An exposed β-strand poses a double problem for a binder: its backbone needs hydrogen-bond partners, while the greasy and charged side chains around it each need suitable neighbors. The site studied here, on a CopC domain-containing protein, was built largely from such strands and their adjoining loops. The binder was a 92-residue miniprotein. All structures and binding effects described below were computed, and none was measured.

Target sequence: MRIRSMMMGAAALVAVGTFAVHAQAEGFENIVLSASKDAKETQVTFAPDTAKIFLSADLTDAVASGSKLTVSWISVDSGGVAPANYKIDEVSFEIGKIENHVDSSMTKPDAGWPVGAYQVQIAVDGTMKEAVDFSVK

Starting binder: EEEEEEERRRRYRRKRKAKIGAEEVAEELYDELYDAFGDDAGVFIFIDEERRIVTVWLRYNPDLDEAKDIVEEIADEYGMEGSISWSEVSRR

Predicted starting complex, target first:
């Protein structure tokens, strides 16, 4: 999807290895989703009473200083109660020269997480770079 | 057209089923949060009818006390528990 739009003539990638240096969409590494701050192991399923769900990611040099990052939390499937792929929340901010890490968290709703499928996305300058799926059982 | 007329049509839709309380609470919450916080509210409302819980996720970081008061008061009118949440971001 996003990579193919860059095969146009001008800012064209090196072709085949010619037209494009095909890098996987990056900018982020060591991505962890967890119920614990500073966890090293990613968790993909959470209980409804989970106090917070944390996303942690390191930035690589592919994310230029001054880039606008957007972190979005998505309800993918709520069993038909809400629209599929509905953006629950998002926050945008500029990344500084010496910043190389981003954290995001979602606090448990007072009454607990609704059961369903979710996703957390990170976009750079309006282009999605990472999407992390999780579920609440 | 007039916003009052649109609101009237939305109320009419709420009556299409006998168990209308859950749908009615969502519409009232949406209207009240929009009135309080404007277009930036970004409200997502999830209703758990079995547990009688309505959850509101806010797209921006509003005054939490005001948002909680609105959600709790309206949910209580329908015999439901109100619940809110939001996300946070930091970098280093």

At the outset, the binder's third strand ran alongside the target, pairing with its backbone between Asn100 and Thr107. Binder Phe44, Phe46 and Trp57 covered a neighboring patch that included target Tyr86, Ile88 and Pro114. Each design was made from, and compared with, the best one so far, called the template.

The first design changed binder Glu81, which only grazed target Ala111, to Asp. The verdict was weaker predicted binding. The variant could not be placed on the target with confidence, a result that so marginal a contact did not explain.

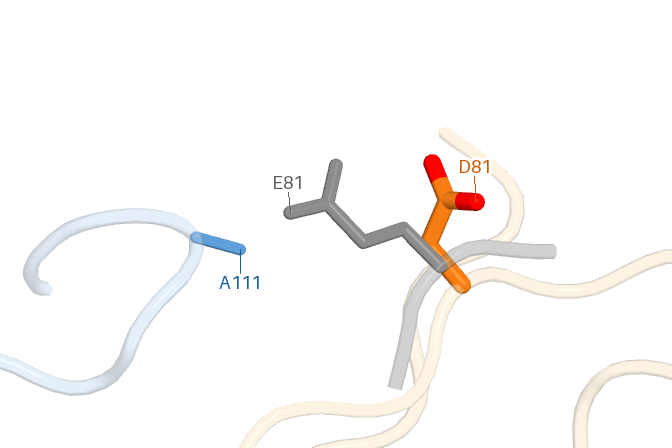
Glu81 to Asp beside target Ala111, with the old side chain in gray, the new one in orange and target residues in blue. Dashes in these pictures mark polar contacts in a single prediction; some don't hold up in repeat predictions, and the text doesn't count them.

Binder Trp86, whose backbone paired with target Thr107, was changed to Asp. When evaluated, this edit hurt predicted binding, and no reliable complex emerged. Asp favors strands less than Trp does and may have unsettled the pairing.

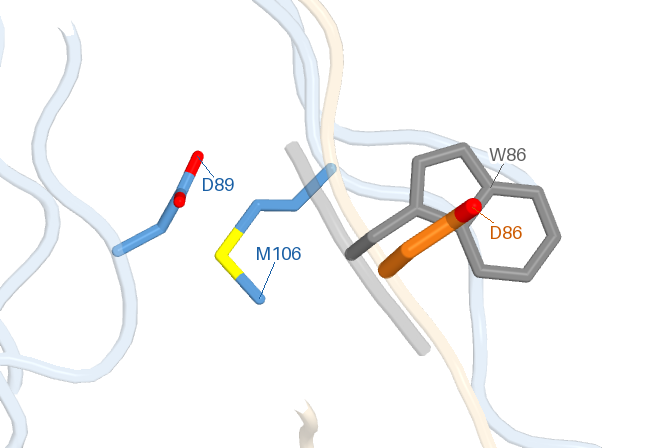
Trp86 to Asp, with target Asp89 and Met106.

Lys68, in the binder's third helix, had no lasting contact with the target and was changed to Arg. The predicted change in binding was a large increase. Arg68 formed a salt bridge with target Asp110, probably because its broad guanidinium group could engage the carboxylate more steadily than the amine of Lys. This design became the template.

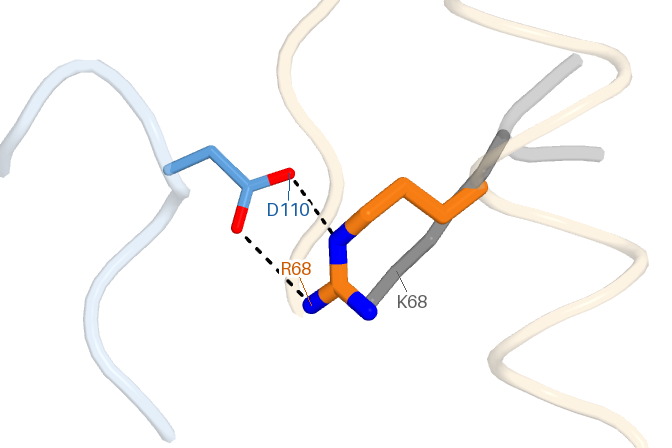
Lys68 to Arg, with target Asp110.

One design combined Phe46 to Ser, Leu58 to Lys and Ser83 to Trp. Phe46 had rested on target Ser78, Val81, Ala82 and Pro114, Leu58 had brushed Asp89, and Ser83 had hydrogen-bonded to the backbone of Asp110 and Ala111. Following these edits, predicted binding was reduced. The binder adopted another pose, with Ser46 and Lys58 making no persistent contact and Trp83 lying against target Ile88, Met106, Pro109, Trp113 and Pro114. The new packing apparently did not repay the losses, though no single edit could be blamed.

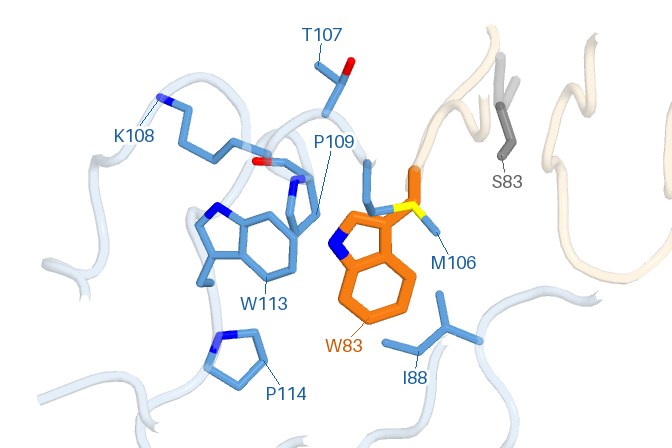
Ser83 to Trp near target Ile88, Met106, Pro109, Trp113 and Pro114, with the old binder laid onto the new pose.

Binder Trp86 was next changed to Asn. In the current template it packed against and hydrogen-bonded to target Thr107, besides pairing with its backbone. The variant was judged a poorer binder in the prediction. Asn retained only the backbone bond. Together with the Asp result, this suggested that a large, strand-favoring residue served better here than a small polar one.

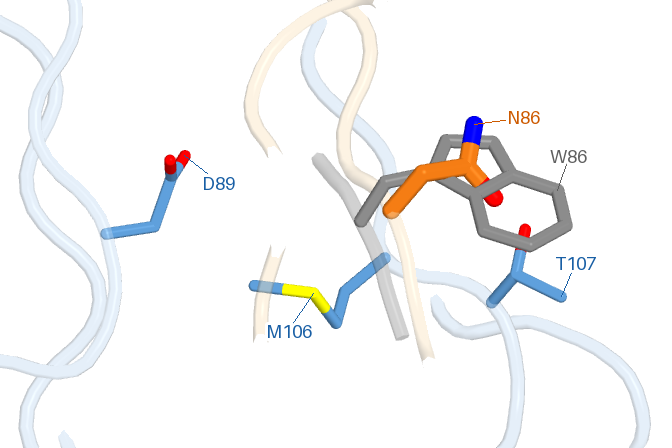
Trp86 to Asn, with target Asp89, Met106 and Thr107.

Binder Arg68, the partner of target Asp110, was changed to Asp. This hurt computed binding severely and left the binder's position uncertain. Reversing the charge presumably replaced an attraction with repulsion between two carboxylates.

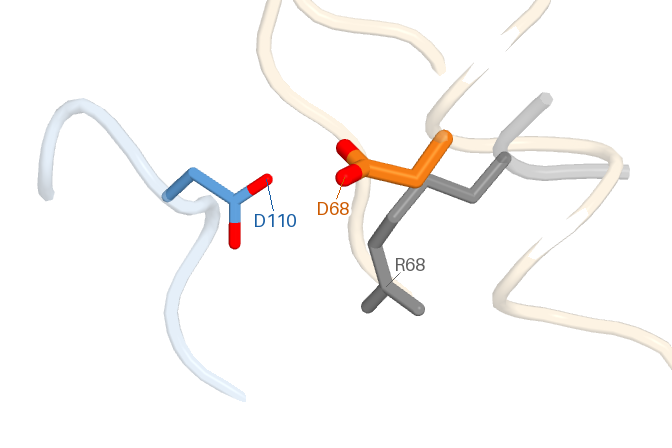
Arg68 to Asp, with target Asp110.

Phe44, in a binder loop, lay across target Lys87, Ile88 and Asp89 and was changed to Leu. The predicted effect was a large decrease in binding. Leu reached only Ile88, which suggested that hydrophobicity alone was insufficient and that shape mattered.

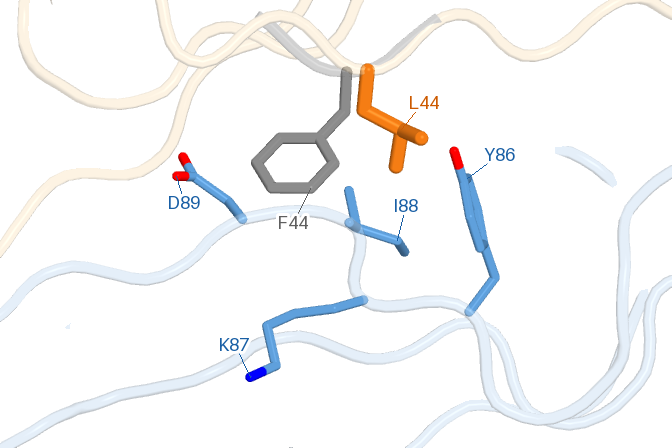
Phe44 to Leu, with target Tyr86, Lys87, Ile88 and Asp89.

Binder Ser83, which bonded to the backbone of target Asp110 and Ala111 and packed against the latter, was changed to Asp. Following this edit, modelled binding was greatly reduced, and no dependable pose was found. A carboxylate cannot donate hydrogen bonds as a hydroxyl does, and it probably also sat unfavorably near target Asp110.

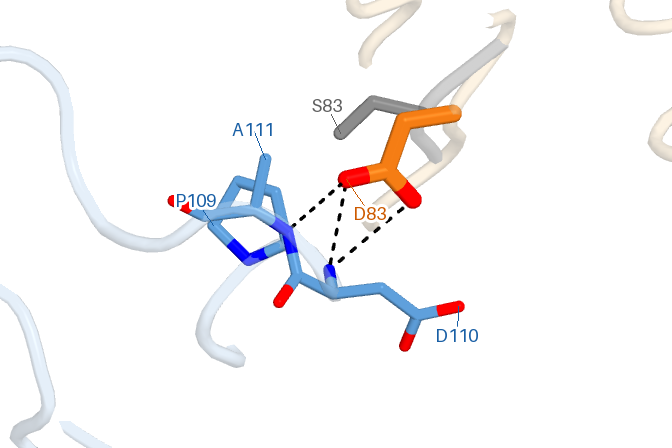
Ser83 to Asp, with target Pro109, Asp110 and Ala111.

Another design joined Ala36 to Glu, Phe44 to Pro and Trp57 to Phe. Ala36 had no regular target contact, Phe44 covered target Lys87 through Asp89, and Trp57 touched Ile88, Met106, Pro109, Trp113 and Pro114. The verdict was an improved binder, as predicted from its structure. Glu36 made no regular contact either, Pro44 settled on target Tyr86 and Ile88, and Phe57 kept all the old partners except Trp113. Binder Phe46 gained target Tyr86 and Ile88 while leaving Ser78, and binder Ser87 lost Met106. Smaller rings may have let the patch repack, with proline stiffening the loop, but the contributions could not be separated. All three edits entered the template.

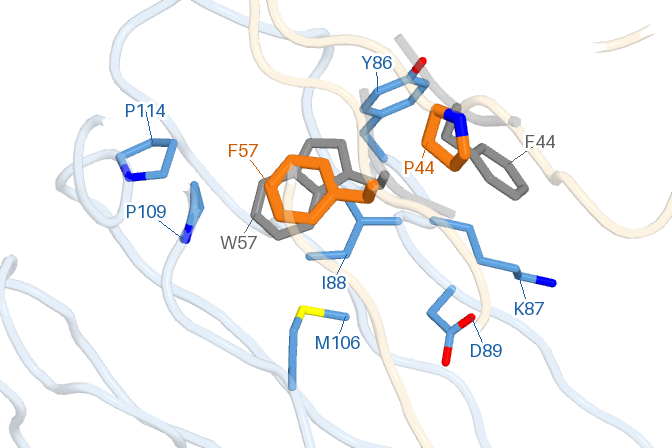
Trp57 to Phe and Phe44 to Pro, with target Tyr86, Ile88, Met106, Pro109 and Pro114.

Ser83 to Thr, Val89 to Leu and Ser90 to His were made together in the binder's third strand. Ser83 had held the target's Asp110–Ala111 backbone, Val89 had packed against Val91 and Phe93, and Ser90 had paired with Asp103. On evaluation, the combination badly hurt predicted binding, and the complex was not confidently resolved. Each replacement was bulkier, so crowding was plausible, although its source remained unknown.

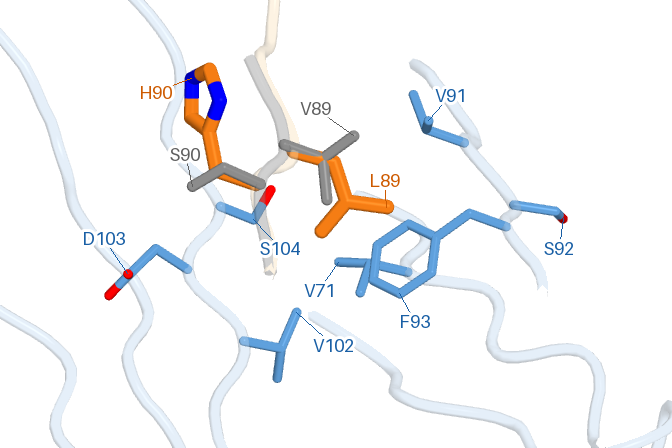
Val89 to Leu and Ser90 to His, with target Val91, Phe93 and Asp103.

Binder Ser87, which touched and hydrogen-bonded to target Asp89, was changed to Gln. The computed change was a steep decrease in binding. Gln reached further, contacting target Trp73, Asp89, Val91, Ser104 and Met106. Binder Val89 also met target Ser104, but binder Glu88 lost its backbone bond to that residue. The longer side chain may have strained the strand pairing despite its added contacts.

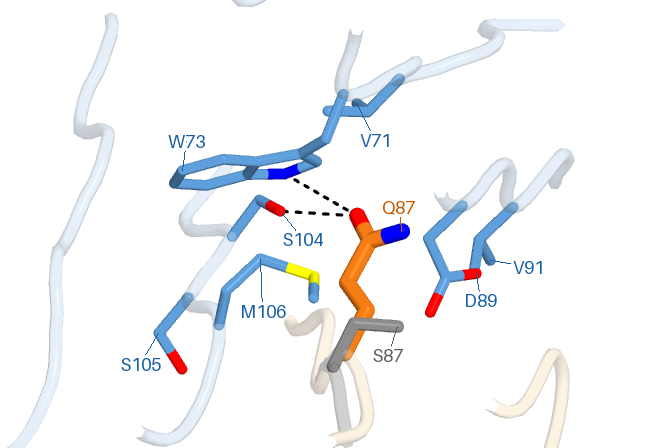
Ser87 to Gln, with target Trp73, Asp89, Val91, Ser104 and Met106.

Binder Ser90, paired through its backbone with target Asp103, was changed to Ala. Following the edit, predicted binding was essentially unaltered, and the template was retained. The pairing survived, so the hydroxyl seemed dispensable. The bond from binder Glu88 to target Ser104 disappeared here too, making its loss alone an unlikely explanation for the Gln87 result.

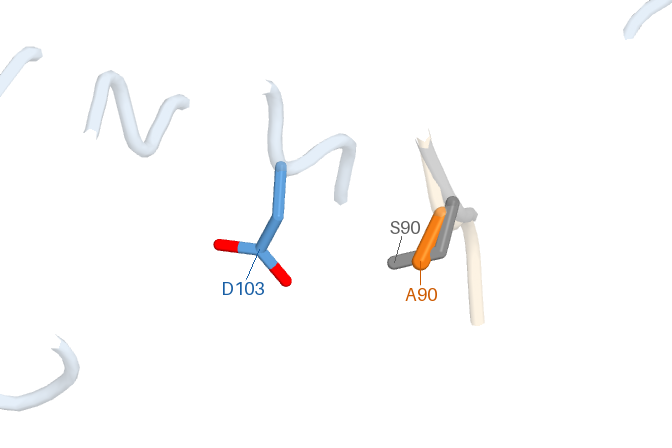
Ser90 to Ala, with target Asp103.

Binder Phe46, now contacting target Ser75, Val81, Ala82, Tyr86, Ile88 and Pro114, was changed to Tyr. The variant was predicted to be an equivalent binder and was not carried forward. Tyr hydrogen-bonded to target Ser75 and Ser78 but gave up Tyr86 and Ile88. Elsewhere, binder Arg68 and Arg92 added contacts, while binder Phe57 left target Pro109. The gains and losses appeared to cancel.

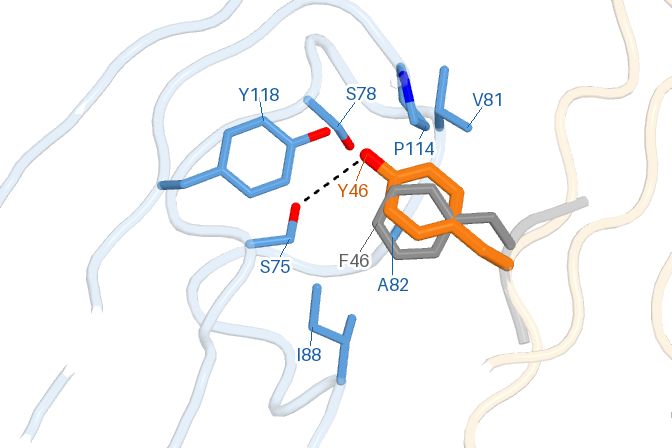
Phe46 to Tyr, with target Ser75, Ser78, Val81, Ala82, Ile88 and Pro114.

Val25, in the binder's second helix and without a sustained target contact, was changed to Leu. Evaluation showed that this helped predicted binding. Leu25 did not engage the target either, but binder Asp40 and Ala41 now touched target Glu90 and Lys87, respectively, and binder Asp39 approached the like-charged target Asp89. The effect was probably indirect, perhaps through helix packing that shifted this loop. The design became the template.

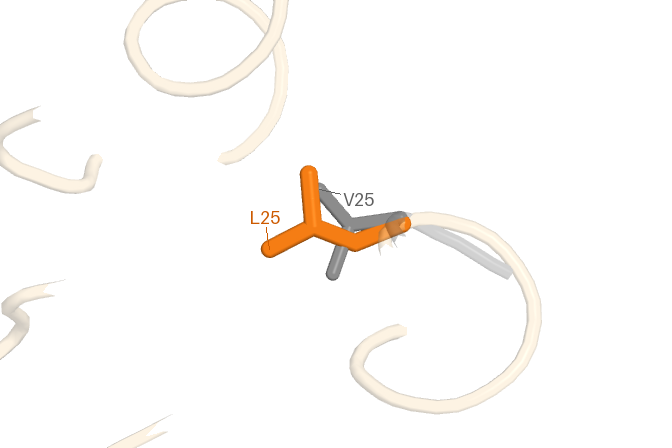
Val25 to Leu, with no target residue near enough to be drawn.

A further design combined Ile47 to Leu, Ser87 to Asn and Arg91 to Gln. Ile47 had skimmed target Val81, and Ser87 had bonded to Asp89. Arg91 had packed against target Phe93 and Ile95, bonded to the Glu94 backbone and formed a salt bridge with Glu99. The predicted change was a large decrease in binding. Leu47 gained a backbone bond with target Val81, and Asn87 kept Asp89 and added Met106, but Gln91 lost Ile95 and the salt bridge. The new contacts of binder residues 39 to 41 also vanished. Lost charge pairing and extra bulk at position 87 were both plausible causes.

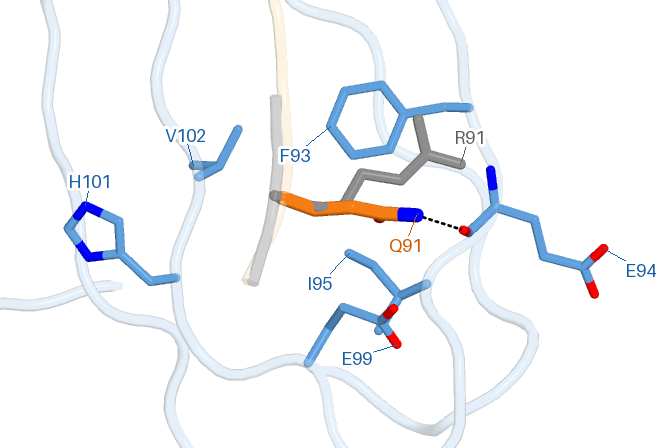
Arg91 to Gln, with target Phe93, Glu94, Ile95 and Glu99.

Binder Phe46, still spanning the target patch from Val81 to Pro114, was changed to His. Following this edit, expected binding was sharply reduced. His bonded to the backbone of target Val81 and kept Ala82 and Tyr86 but lost Ser75, Ile88 and Pro114, and the contacts of binder residues 39 to 41 disappeared. Since Tyr had been tolerated, the site seemed to prefer a larger, more hydrophobic ring.

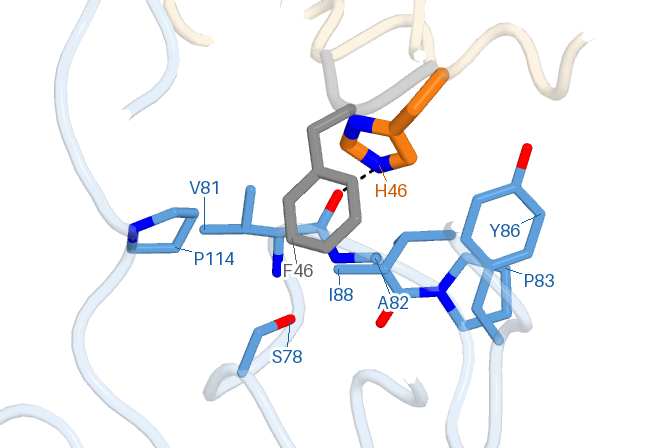
Phe46 to His, with target Val81, Ala82, Tyr86, Ile88 and Pro114.

Ile84 to Ala, Ser85 to Glu and Val89 to Asp were also made together. Ile84 had paired with target Asp110, Ser85 had bonded to the Thr107 backbone and touched Pro109, and Val89 had rested on Val91 and Phe93. The verdict was a greatly impaired binder in the prediction, with no trustworthy placement. A charge facing nonpolar residues and the loss of strand-favoring side chains could each have contributed.

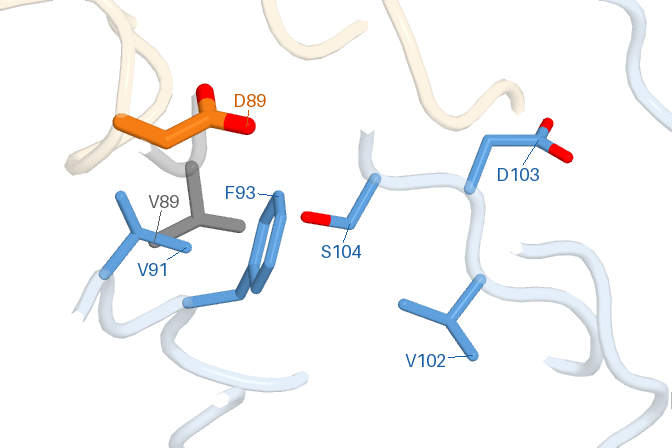
Val89 to Asp, with target Val91, Phe93, Val102, Asp103 and Ser104.

The best design overall carried Val25 to Leu, Ala36 to Glu, Phe44 to Pro, Trp57 to Phe and Lys68 to Arg. It was predicted to bind far better than the starting design, with a confidently modelled interface.

Final binder: EEEEEEERRRRYRRKRKAKIGAEELAEELYDELYDEFGDDAGVPIFIDEERRIVTVFLRYNPDLDEARDIVEEIADEYGMEGSISWSEVSRR

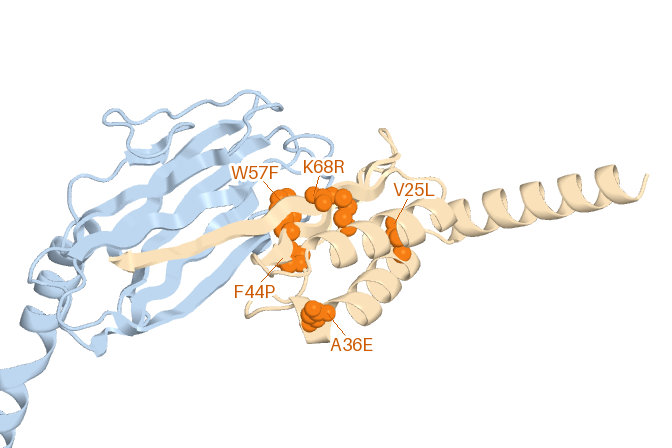
The final complex, with the target in pale blue, the binder in pale orange and side chains that differ from the start as orange spheres.

For this target, the predictions favored a strand running through binder positions 83 to 92 and paired with the target backbone. Along it they favored small Ser side chains at 83 and 87 and Trp at 86 against target Thr107, while position 90 accepted Ser or Ala. Val89 against target Val91 and Phe93, and Arg91 against target Glu99, were also retained, although neither was tested alone. Beside the strand, the predictions favored Arg at binder position 68 for target Asp110, and Phe or Tyr at 46 for the patch around target Val81 and Pro114. Pro44 and Phe57 covered target Ile88 well as part of a combined change, and Leu25 helped from outside the interface. The choices to avoid were Asp at binder positions 68, 81 and 83, small polar residues at 86, Gln at 87, His at 46 and Leu at 44.